# Side-chain changes in a minibinder against a ricin B lectin domain-containing protein

The target was a ricin B lectin domain-containing protein from the fungus *Mycena pura*, and the sequence used may represent only one domain of it.

Target sequence: MKLISAIATLTVTAVIQGAMAACSVPMDTGTVVIRDFQSNAFDLAYASSVDLTPVQTLNHKPGGGAQAWTIVADSKTGLYSIQNTGSGTYLSYTGAVTGMIPTCAQLCGHSAPFLWNITASGISNGCNIIEPSTGLVATSYKIINSATIGSTTPVTLQNFDGKVTQQIFTLANF

The binding site was made up largely of loops, with smaller contributions from strands and a helix. It mixed nonpolar side chains with many glutamines, serines and threonines, and held few charged residues. The binder was a helical minibinder of 73 residues.

Starting design: MIAEEFKKVEDDPEALAKFMEEYLKKAEGISDPEEKELLKLYKQILEIFKDNPDLIKPYRDTMENILIQIFDK

Predicted structure:
């Protein structure tokens, strides 16, 4: 009749003490890295401030400003702007920048703010990043080719259709 | 093969754009629905930038990767 509460405290404490709350947007005092299911980070190509510059996933590089984002809540809507710290431009997508609104759109940088719906995925501690007017969801892609291709993948907007792994992103302190 | 051909044109923005357009069209016939949406997107990007080919350069790596995945599957 040992009170082996150590077993319960060990397992529960280890799981709960992870640095990430389940899709909690970090305090606005910090910079985040946005990682896909492969642990690749959202990367604004070359940290360029040029509109339509692609956002891609790339191996996380500590100290790289192209992968550092500031997420700020808009108190009126409950939506979020996602600003790249390297460029000062905002996460957007090609349809919003050009006025062409396809169902599959490349995430890109834009000088004008865009507001995203960031919600808990309901699976693990990950988030969905949702275009609020269409309901389309940010989606990354698996690299299945040889090592000679590199790790860069596009990020696009897709219908939510059960690709939970590819549409789940983690927000962590940069 | 595709990576080798990309290397031949990587320093010439107009040639790169034409190369991308040609391969995106070829890939369409063998791509699945998800890949077709990406190909449609990249065709739109090439059209947006047709008068400014230098703006296509940042898209090269992601376009190349998707083309290799489509042709090598």
């Amino acid at each position: 009749m040992k009170l082996i509460s150590a077993i319960a405290t060990l397992t529960v404490t280890a799981v709960i003490q992870g640095a990430m709350a389940a899709c909690s947007v970090p305090m606005d005092t910090g910079t985040v890295v946005i990682r896909d299911f492969q642990s690749n980070a959202f990367d604004l190509a070359y940290a360029s401030s040029v509109d339509l510059t692609p956002v891609q996933t790339l191996n996380h590089k500590p100290g790289g400003g192209a992968q550092a984002w500031t997420i700020v809540a808009d108190s009126k809507t409950g939506l979020y702007s996602i600003q790249n710290t390297g460029s000062g431009t905002y996460l957007s997508y090609t349809g919003a920048v050009t006025g062409m609104i396809p169902t599959c759109a490349q995430l890109c940088g834009h000088s004008a703010p865009f507001l995203w719906n960031i919600t808990a995925s309901g699976i693990s501690n990950g988030c969905n990043i949702i275009e609020p007017s269409t309901g389309l969801v940010a989606t990354s892609y698996k690299i299945i080719n040889s090592a000679t291709i590199g790790s860069t993948t596009p990020v696009t907007l897709q219908n939510f259709d059960g690709k939970v792994t590819q549409q789940i992103f983690t927000l962590a302190n940069f | 093969m595709i990576a080798e051909e990309f290397k031949k044109v990587e320093d010439d923005p107009e040639a790169l754009a034409k190369f991308m357009e040609e391969y995106l069209k070829k890939a369409e016939g063998i791509s699945d629905p998800e890949e077709k949406e990406l190909l449609k997107l990249y065709k739109q990007i090439l059209e947006i930038f047709k008068d400014n080919p230098d703006l296509i350069k940042p898209y090269r790596d992601t376009m190349e990767n998707i083309l290799i995945q489509i042709f090598d599957k």

In the starting design, the binder's third helix laid Leu38 against target Tyr141, Leu41 against target Gln106 and Thr156, and Phe49 against target Leu52. Its fourth helix ran from target Tyr46, Leu52 and Pro54, past Thr152 and Pro154, to Ile144 and Asn145. All structures and binding outcomes described here were computed, and none was measured.

## Round 1: Tyr59Asp

Binding to the target under Tyr59Asp was predicted to be severely impaired. Binder Tyr59, on the fourth helix, had formed a hydrogen bond to the backbone of target Leu52 and rested against Pro54 and Gln106. With aspartate, the binder could not be placed reliably on the target. A short carboxylate presumably could neither cover the surface occupied by the ring nor reach the same backbone partner.

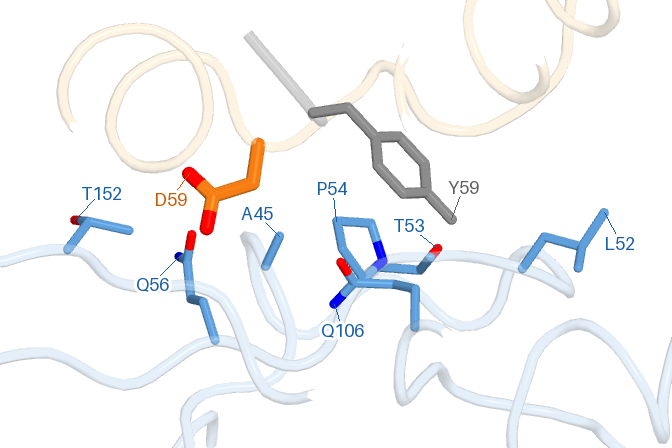
Tyr59Asp laid onto the earlier design's pose near target Leu52, Pro54 and Gln106, with the old side chain in gray, the new one in orange and target residues in blue. These views use one predicted model apiece and draw its polar contacts as dashes; the text goes by what most predictions agree on, which may be fewer bonds.

## Round 2: Tyr59Lys

Relative to the best design so far, Tyr59Lys made the predicted interaction much weaker. Again no dependable pose emerged to replace the tyrosine's contacts with target Leu52, Pro54 and Gln106. Lysine has the length that aspartate lacks, but it is flexible and has no flat face. The poor showing of both charges suggested that this position needed the ring and its hydroxyl, or tolerated burial of a charge badly.

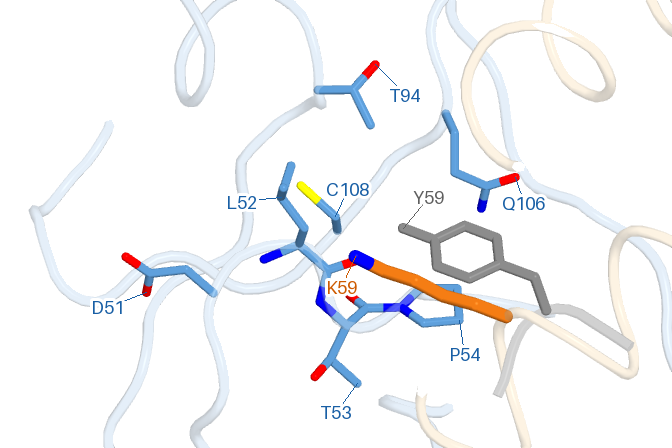
Tyr59Lys superimposed on the earlier design's pose, beside target Leu52, Pro54 and Gln106.

## Round 3: Glu37Gln

Glu37Gln left computed binding essentially unchanged. Binder Glu37, on the third helix, had only grazed target Cys104 and Gln158, whereas the glutamine formed a hydrogen bond to Gln158. Binder Lys40 also settled against target Cys104, but binder Thr62 lost its contact with target Pro154. These shifts may have cancelled, and an exposed hydrogen bond often gains little over the bonds to water that it replaces. Glutamate was retained.

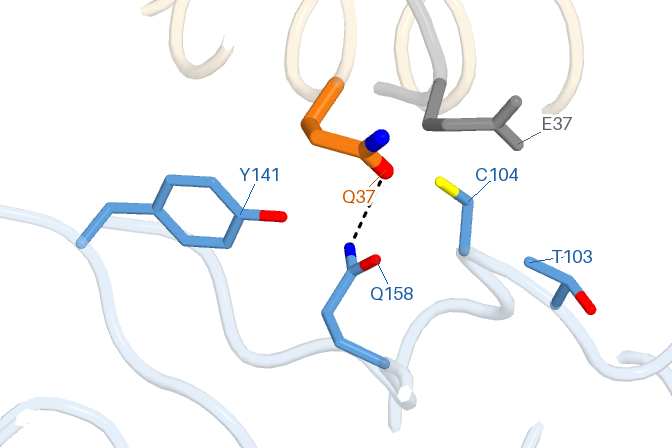
Glu37Gln with target Cys104, Tyr141 and Gln158.

## Round 4: Ile48His

Compared with the best design so far, Ile48His was predicted to bind more weakly. Binder Ile48, on the third helix, had made only a glancing contact with target Leu52, yet the histidine variant had no trustworthy pose. So light a contact did not explain the loss. A polar imidazole may have been a poor substitute for an aliphatic side chain in this neighbourhood.

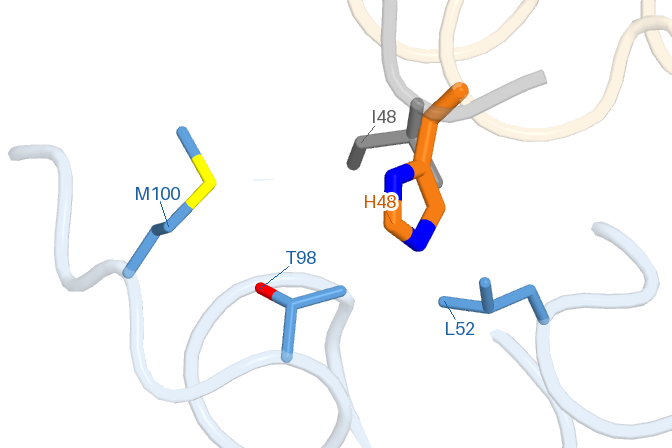
Ile48His laid onto the earlier design's pose, near target Leu52, Thr98 and Met100.

## Round 5: Ile48Ala

Under Ile48Ala, the predicted affinity fell sharply. The marginal contact with target Leu52 again gave way to a complex too uncertain to interpret. Alanine adds no polarity, so polarity alone could not account for both results at this position. More probably, the nonpolar bulk of isoleucine was needed, either at the interface or to support the binder's own helices.

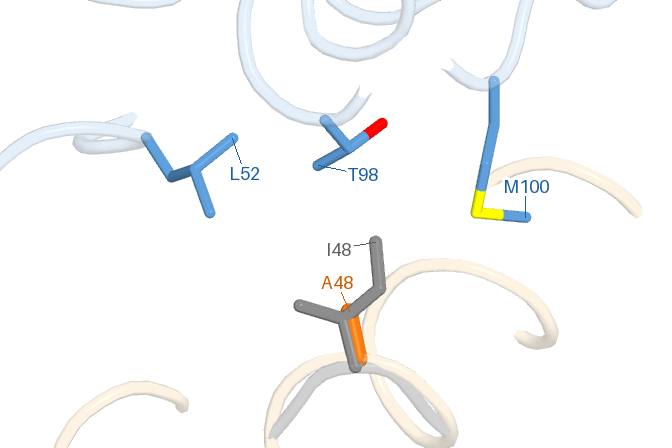
Ile48Ala overlaid on the earlier design's pose, with target Leu52, Thr98 and Met100.

## Round 6: Gln69Val

Gln69Val was judged to make no real difference to predicted binding. Near the end of the binder's fourth helix, valine lay against target Ile144 just as glutamine had. Binder Lys40 gained a contact with target Cys104, and binder Thr62 a hydrogen bond to target Gln56. Either side chain apparently offered enough carbon surface for Ile144, and the starting design remained the best so far.

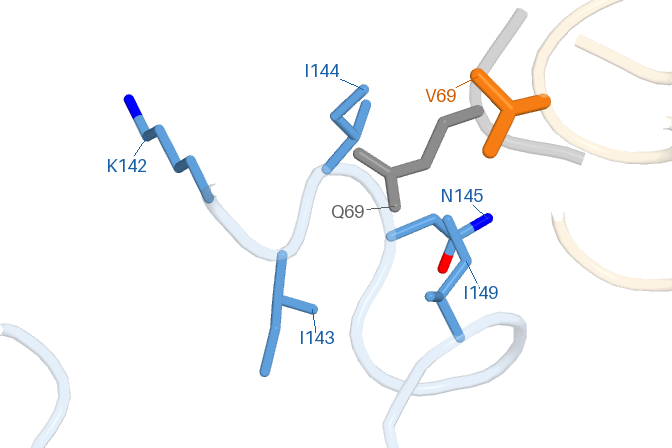
Gln69Val beside target Lys142, Ile143 and Ile144.

## Round 7: Asp61Arg

Predicted binding under Asp61Arg was greatly improved. Binder Asp61, on the fourth helix, had made no persistent contact, whereas arginine reached target Thr152 and lay against it. Along the same helix, Thr62 formed a hydrogen bond to target Gln56, Asn65 met target Pro154, and Gln69 bonded to the backbone of target Lys142, although Ile68 left target Asn145.

No salt bridge was involved, so the benefit plausibly came from the longer side chain and a better seating of the helix. The Thr62 bond was unlikely to be the whole explanation, since it had appeared without benefit in round 6. Arg61 was carried forward.

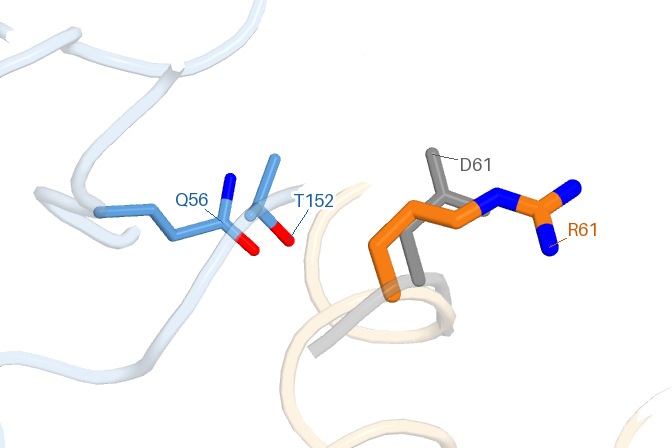
Asp61Arg with target Gln56 and Thr152.

## Round 8: Thr62Ser

Relative to the best design so far, now carrying Arg61, Thr62Ser weakened the modelled interaction. Binder Thr62 had bonded to target Gln56 through both its side chain and its backbone, and had packed against Pro154. Serine merely brushed Gln56, Thr152 and Pro154. The contacts of binder Asn65 with target Pro154 and of binder Gln69 with target Lys142 also disappeared, while binder Gln44 gained a hydrogen bond to the backbone of target Cys104. Because serine keeps the hydroxyl, the result implied that threonine's methyl group supplied packing and helped orient that hydroxyl.

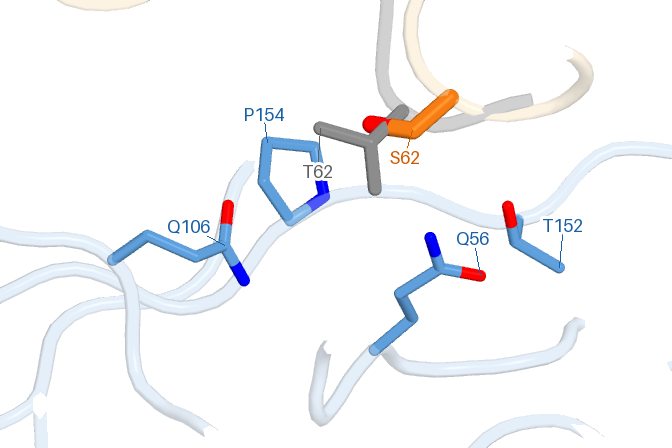
Thr62Ser among target Gln56, Gln106, Thr152 and Pro154.

## Round 9: Leu41Val

Leu41Val strengthened predicted binding. Binder Leu41, on the third helix, had contacted target Gln106, Pro154 and Thr156. Valine kept Thr156 and picked up Cys104, while the two released residues found new partners: binder Ile45 took Gln106 and binder Ile66 took Pro154. The smaller side chain seemed to let its neighbours approach the target more closely. Val41 joined Arg61 in the best design so far.

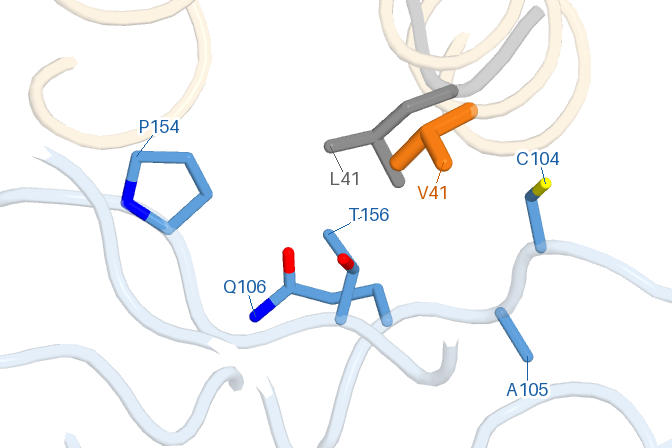
Leu41Val with target Cys104, Gln106, Pro154 and Thr156.

## Round 10: Leu55Met

Against the best design so far, Leu55Met gave weaker computed binding. Binder Leu55, on the fourth helix, had nestled against target Leu52, but methionine only skimmed Asp51. Binder Phe49 gained a contact with target Leu52 and binder Ile48 with target Met100, while binder Ile45, Pro58 and Asn65 parted from target Gln106, Tyr46 and Thr153, respectively. Branched leucine probably fitted the target's leucine better than an equally nonpolar but more flexible chain did.

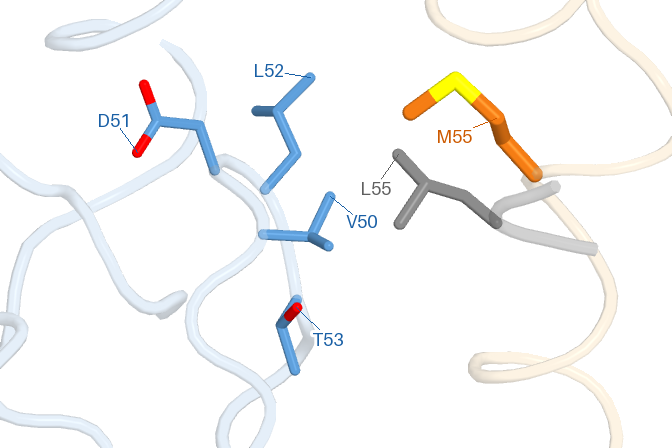
Leu55Met near target Asp51 and Leu52.

## Round 11: Asn52Lys

Under Asn52Lys, the expected affinity moved downward. Binder Asn52, in the loop between the third and fourth helices, had been at the edge of contact with target Leu52. Lysine packed against that leucine, and binder Glu34 gained a hydrogen bond to target Gln166, so the contacts did not explain the decline. Asparagine often stabilises turns at helix ends, and such a role may have been lost.

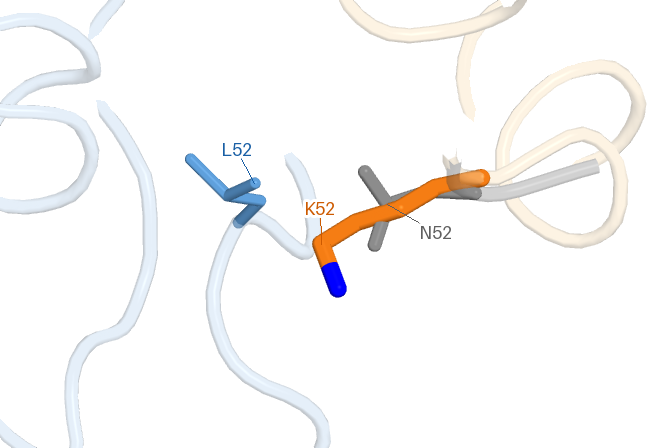
Binder Asn52Lys beside target Leu52.

## Round 12: Glu34Ala

Glu34Ala was predicted to be worse for binding. Binder Glu34, early in the third helix, had lightly touched target Gln166, and alanine made no lasting contact. Binder Asn65 also lost its contact with target Thr153. These small differences accounted poorly for the outcome, although the glutamate may have contributed through its charge or a transient polar interaction.

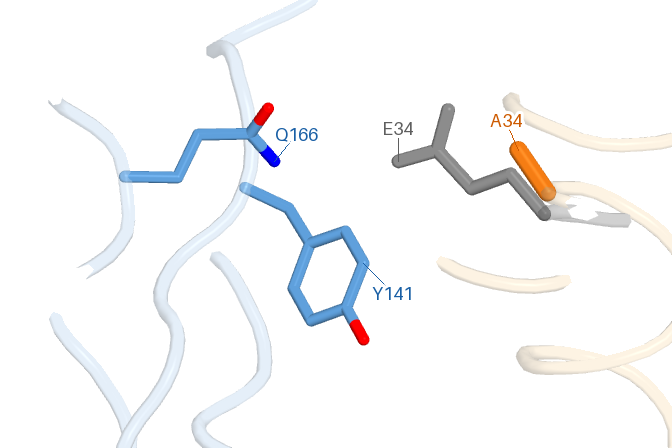
Glu34Ala with target Tyr141 and Gln166.

## Round 13: Val41Phe

Binding under Val41Phe was predicted to be strongly impaired. Binder Val41 had sat against target Cys104 and Thr156, whereas phenylalanine contacted Gln106, Pro154 and Thr156, as leucine once had. Binder Leu38 gained target Pro154 and binder Gln44 gained target Cys104, but binder Ile45, Ile48 and Arg61 lost target Gln106, Thr94 and Thr152, respectively. The predicted order at position 41 was thus valine, then leucine, then phenylalanine, consistent with a tight space in which extra bulk pushed other contacts apart.

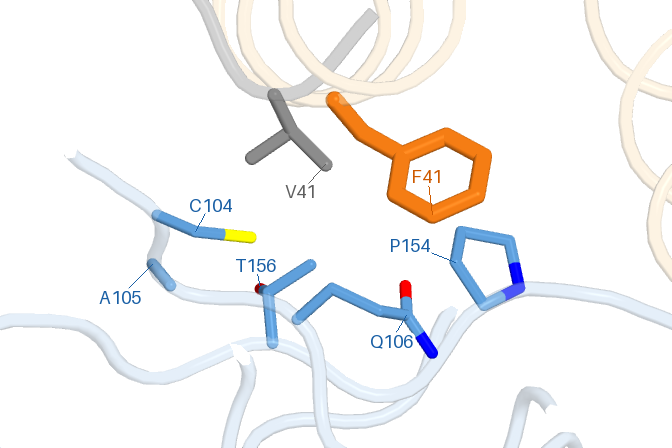
Val41Phe with target Cys104, Gln106, Pro154 and Thr156.

## Round 14: Leu38Phe

Relative to the best design so far, Leu38Phe made the predicted interaction neither stronger nor weaker. Both side chains rested on target Tyr141 from the binder's third helix. Binder Glu64 gained a contact with target Ile149, and binder Asn65 lost target Thr153. Tyr141 appeared to accept either nonpolar partner, with no evident reward for a second aromatic ring, and leucine was kept.

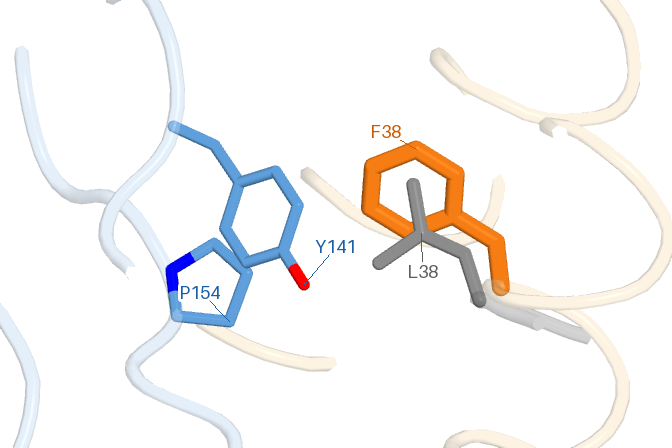
Leu38Phe near target Tyr141 and Pro154.

## Round 15: Lys57Gly

Lys57Gly left modelled binding about where it had been. Binder Lys57, on the fourth helix, had scarcely reached target Tyr46, and glycine made no stable contact. Binder Arg60 formed a hydrogen bond to that tyrosine and binder Glu37 packed against target Tyr141, while binder Ile45 and Asn65 lost target Gln106 and Thr153. The lysine seemed to contribute little, and the change was not adopted.

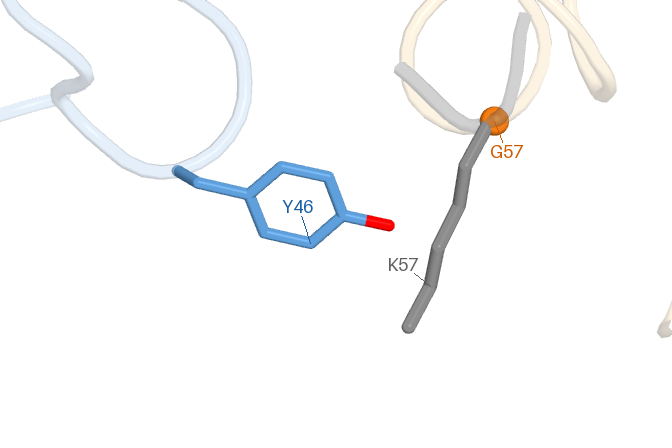
Lys57Gly beside target Tyr46.

## Round 16: Lys57Ile

Compared with the best design so far, Lys57Ile gave stronger predicted binding. Like lysine, isoleucine only grazed target Tyr46. The gains lay elsewhere, as binder Arg61 packed against target Thr148 and Ser151, and binder Glu37 against target Tyr141. Glycine had also removed the charge and produced the Glu37 contact, so neither seemed sufficient. Isoleucine may have adjusted the lie of the fourth helix in favour of Arg61, but its own contacts did not reveal how. The change was kept.

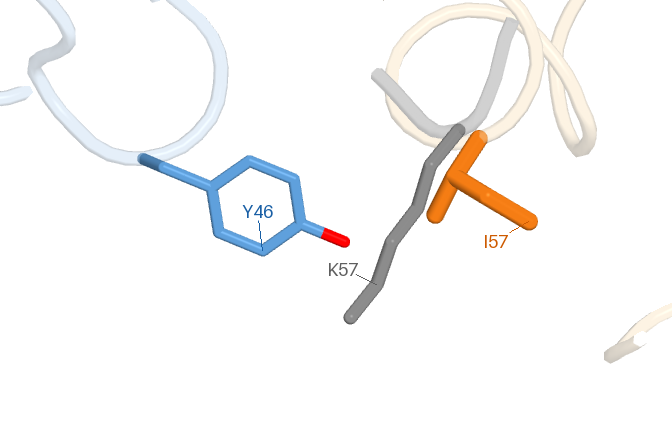
Lys57Ile beside target Tyr46.

## The final design

The best design overall carried Leu41Val/Lys57Ile/Asp61Arg. It was predicted to bind far better than the starting design, and its interface was modelled with confidence.

Final design: MIAEEFKKVEDDPEALAKFMEEYLKKAEGISDPEEKELLKVYKQILEIFKDNPDLIIPYRRTMENILIQIFDK

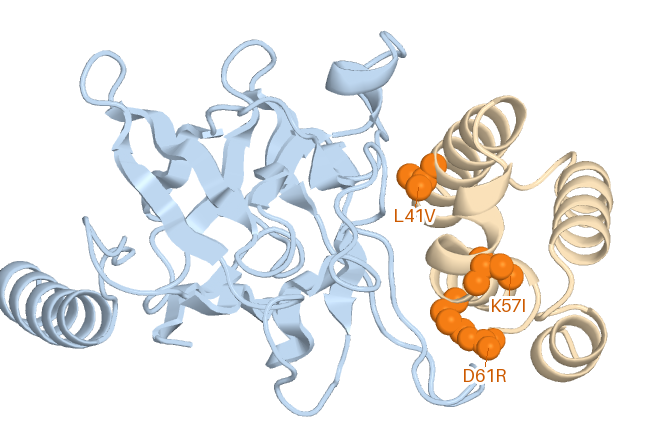
The whole final complex, with the target in pale blue, the binder in pale orange and the side chains that differ from the start as orange spheres.

## What the target wants from a binder

The predictions favoured two helices fitted closely to a mostly uncharged surface. On the binder's fourth helix, they favoured Tyr59, bonded to the backbone of target Leu52 and packed on Pro54 and Gln106, with Leu55 against the same leucine. Position 62 was best served by threonine, whose hydroxyl and methyl suited target Gln56, Thr152 and Pro154. Position 61 favoured the long side chain of arginine, which finally lay along target Thr148 and Ser151, and position 57 favoured isoleucine, apparently indirectly.

On the third helix, the predictions favoured a compact nonpolar residue at position 41, against target Cys104 and Thr156, leaving room for binder Ile45 to reach target Gln106. Position 48 called for the nonpolar bulk of isoleucine, which finally contacted target Thr94 and Met100. Binder positions 37, 38 and 69 each tolerated the alternative tried.

The predictions argued against a charged residue at position 59, a large one at 41, histidine or alanine at 48, serine at 62 and methionine at 55. They also favoured keeping binder Glu34 and Asn52, so a faint contact was no guarantee that a residue could be replaced freely.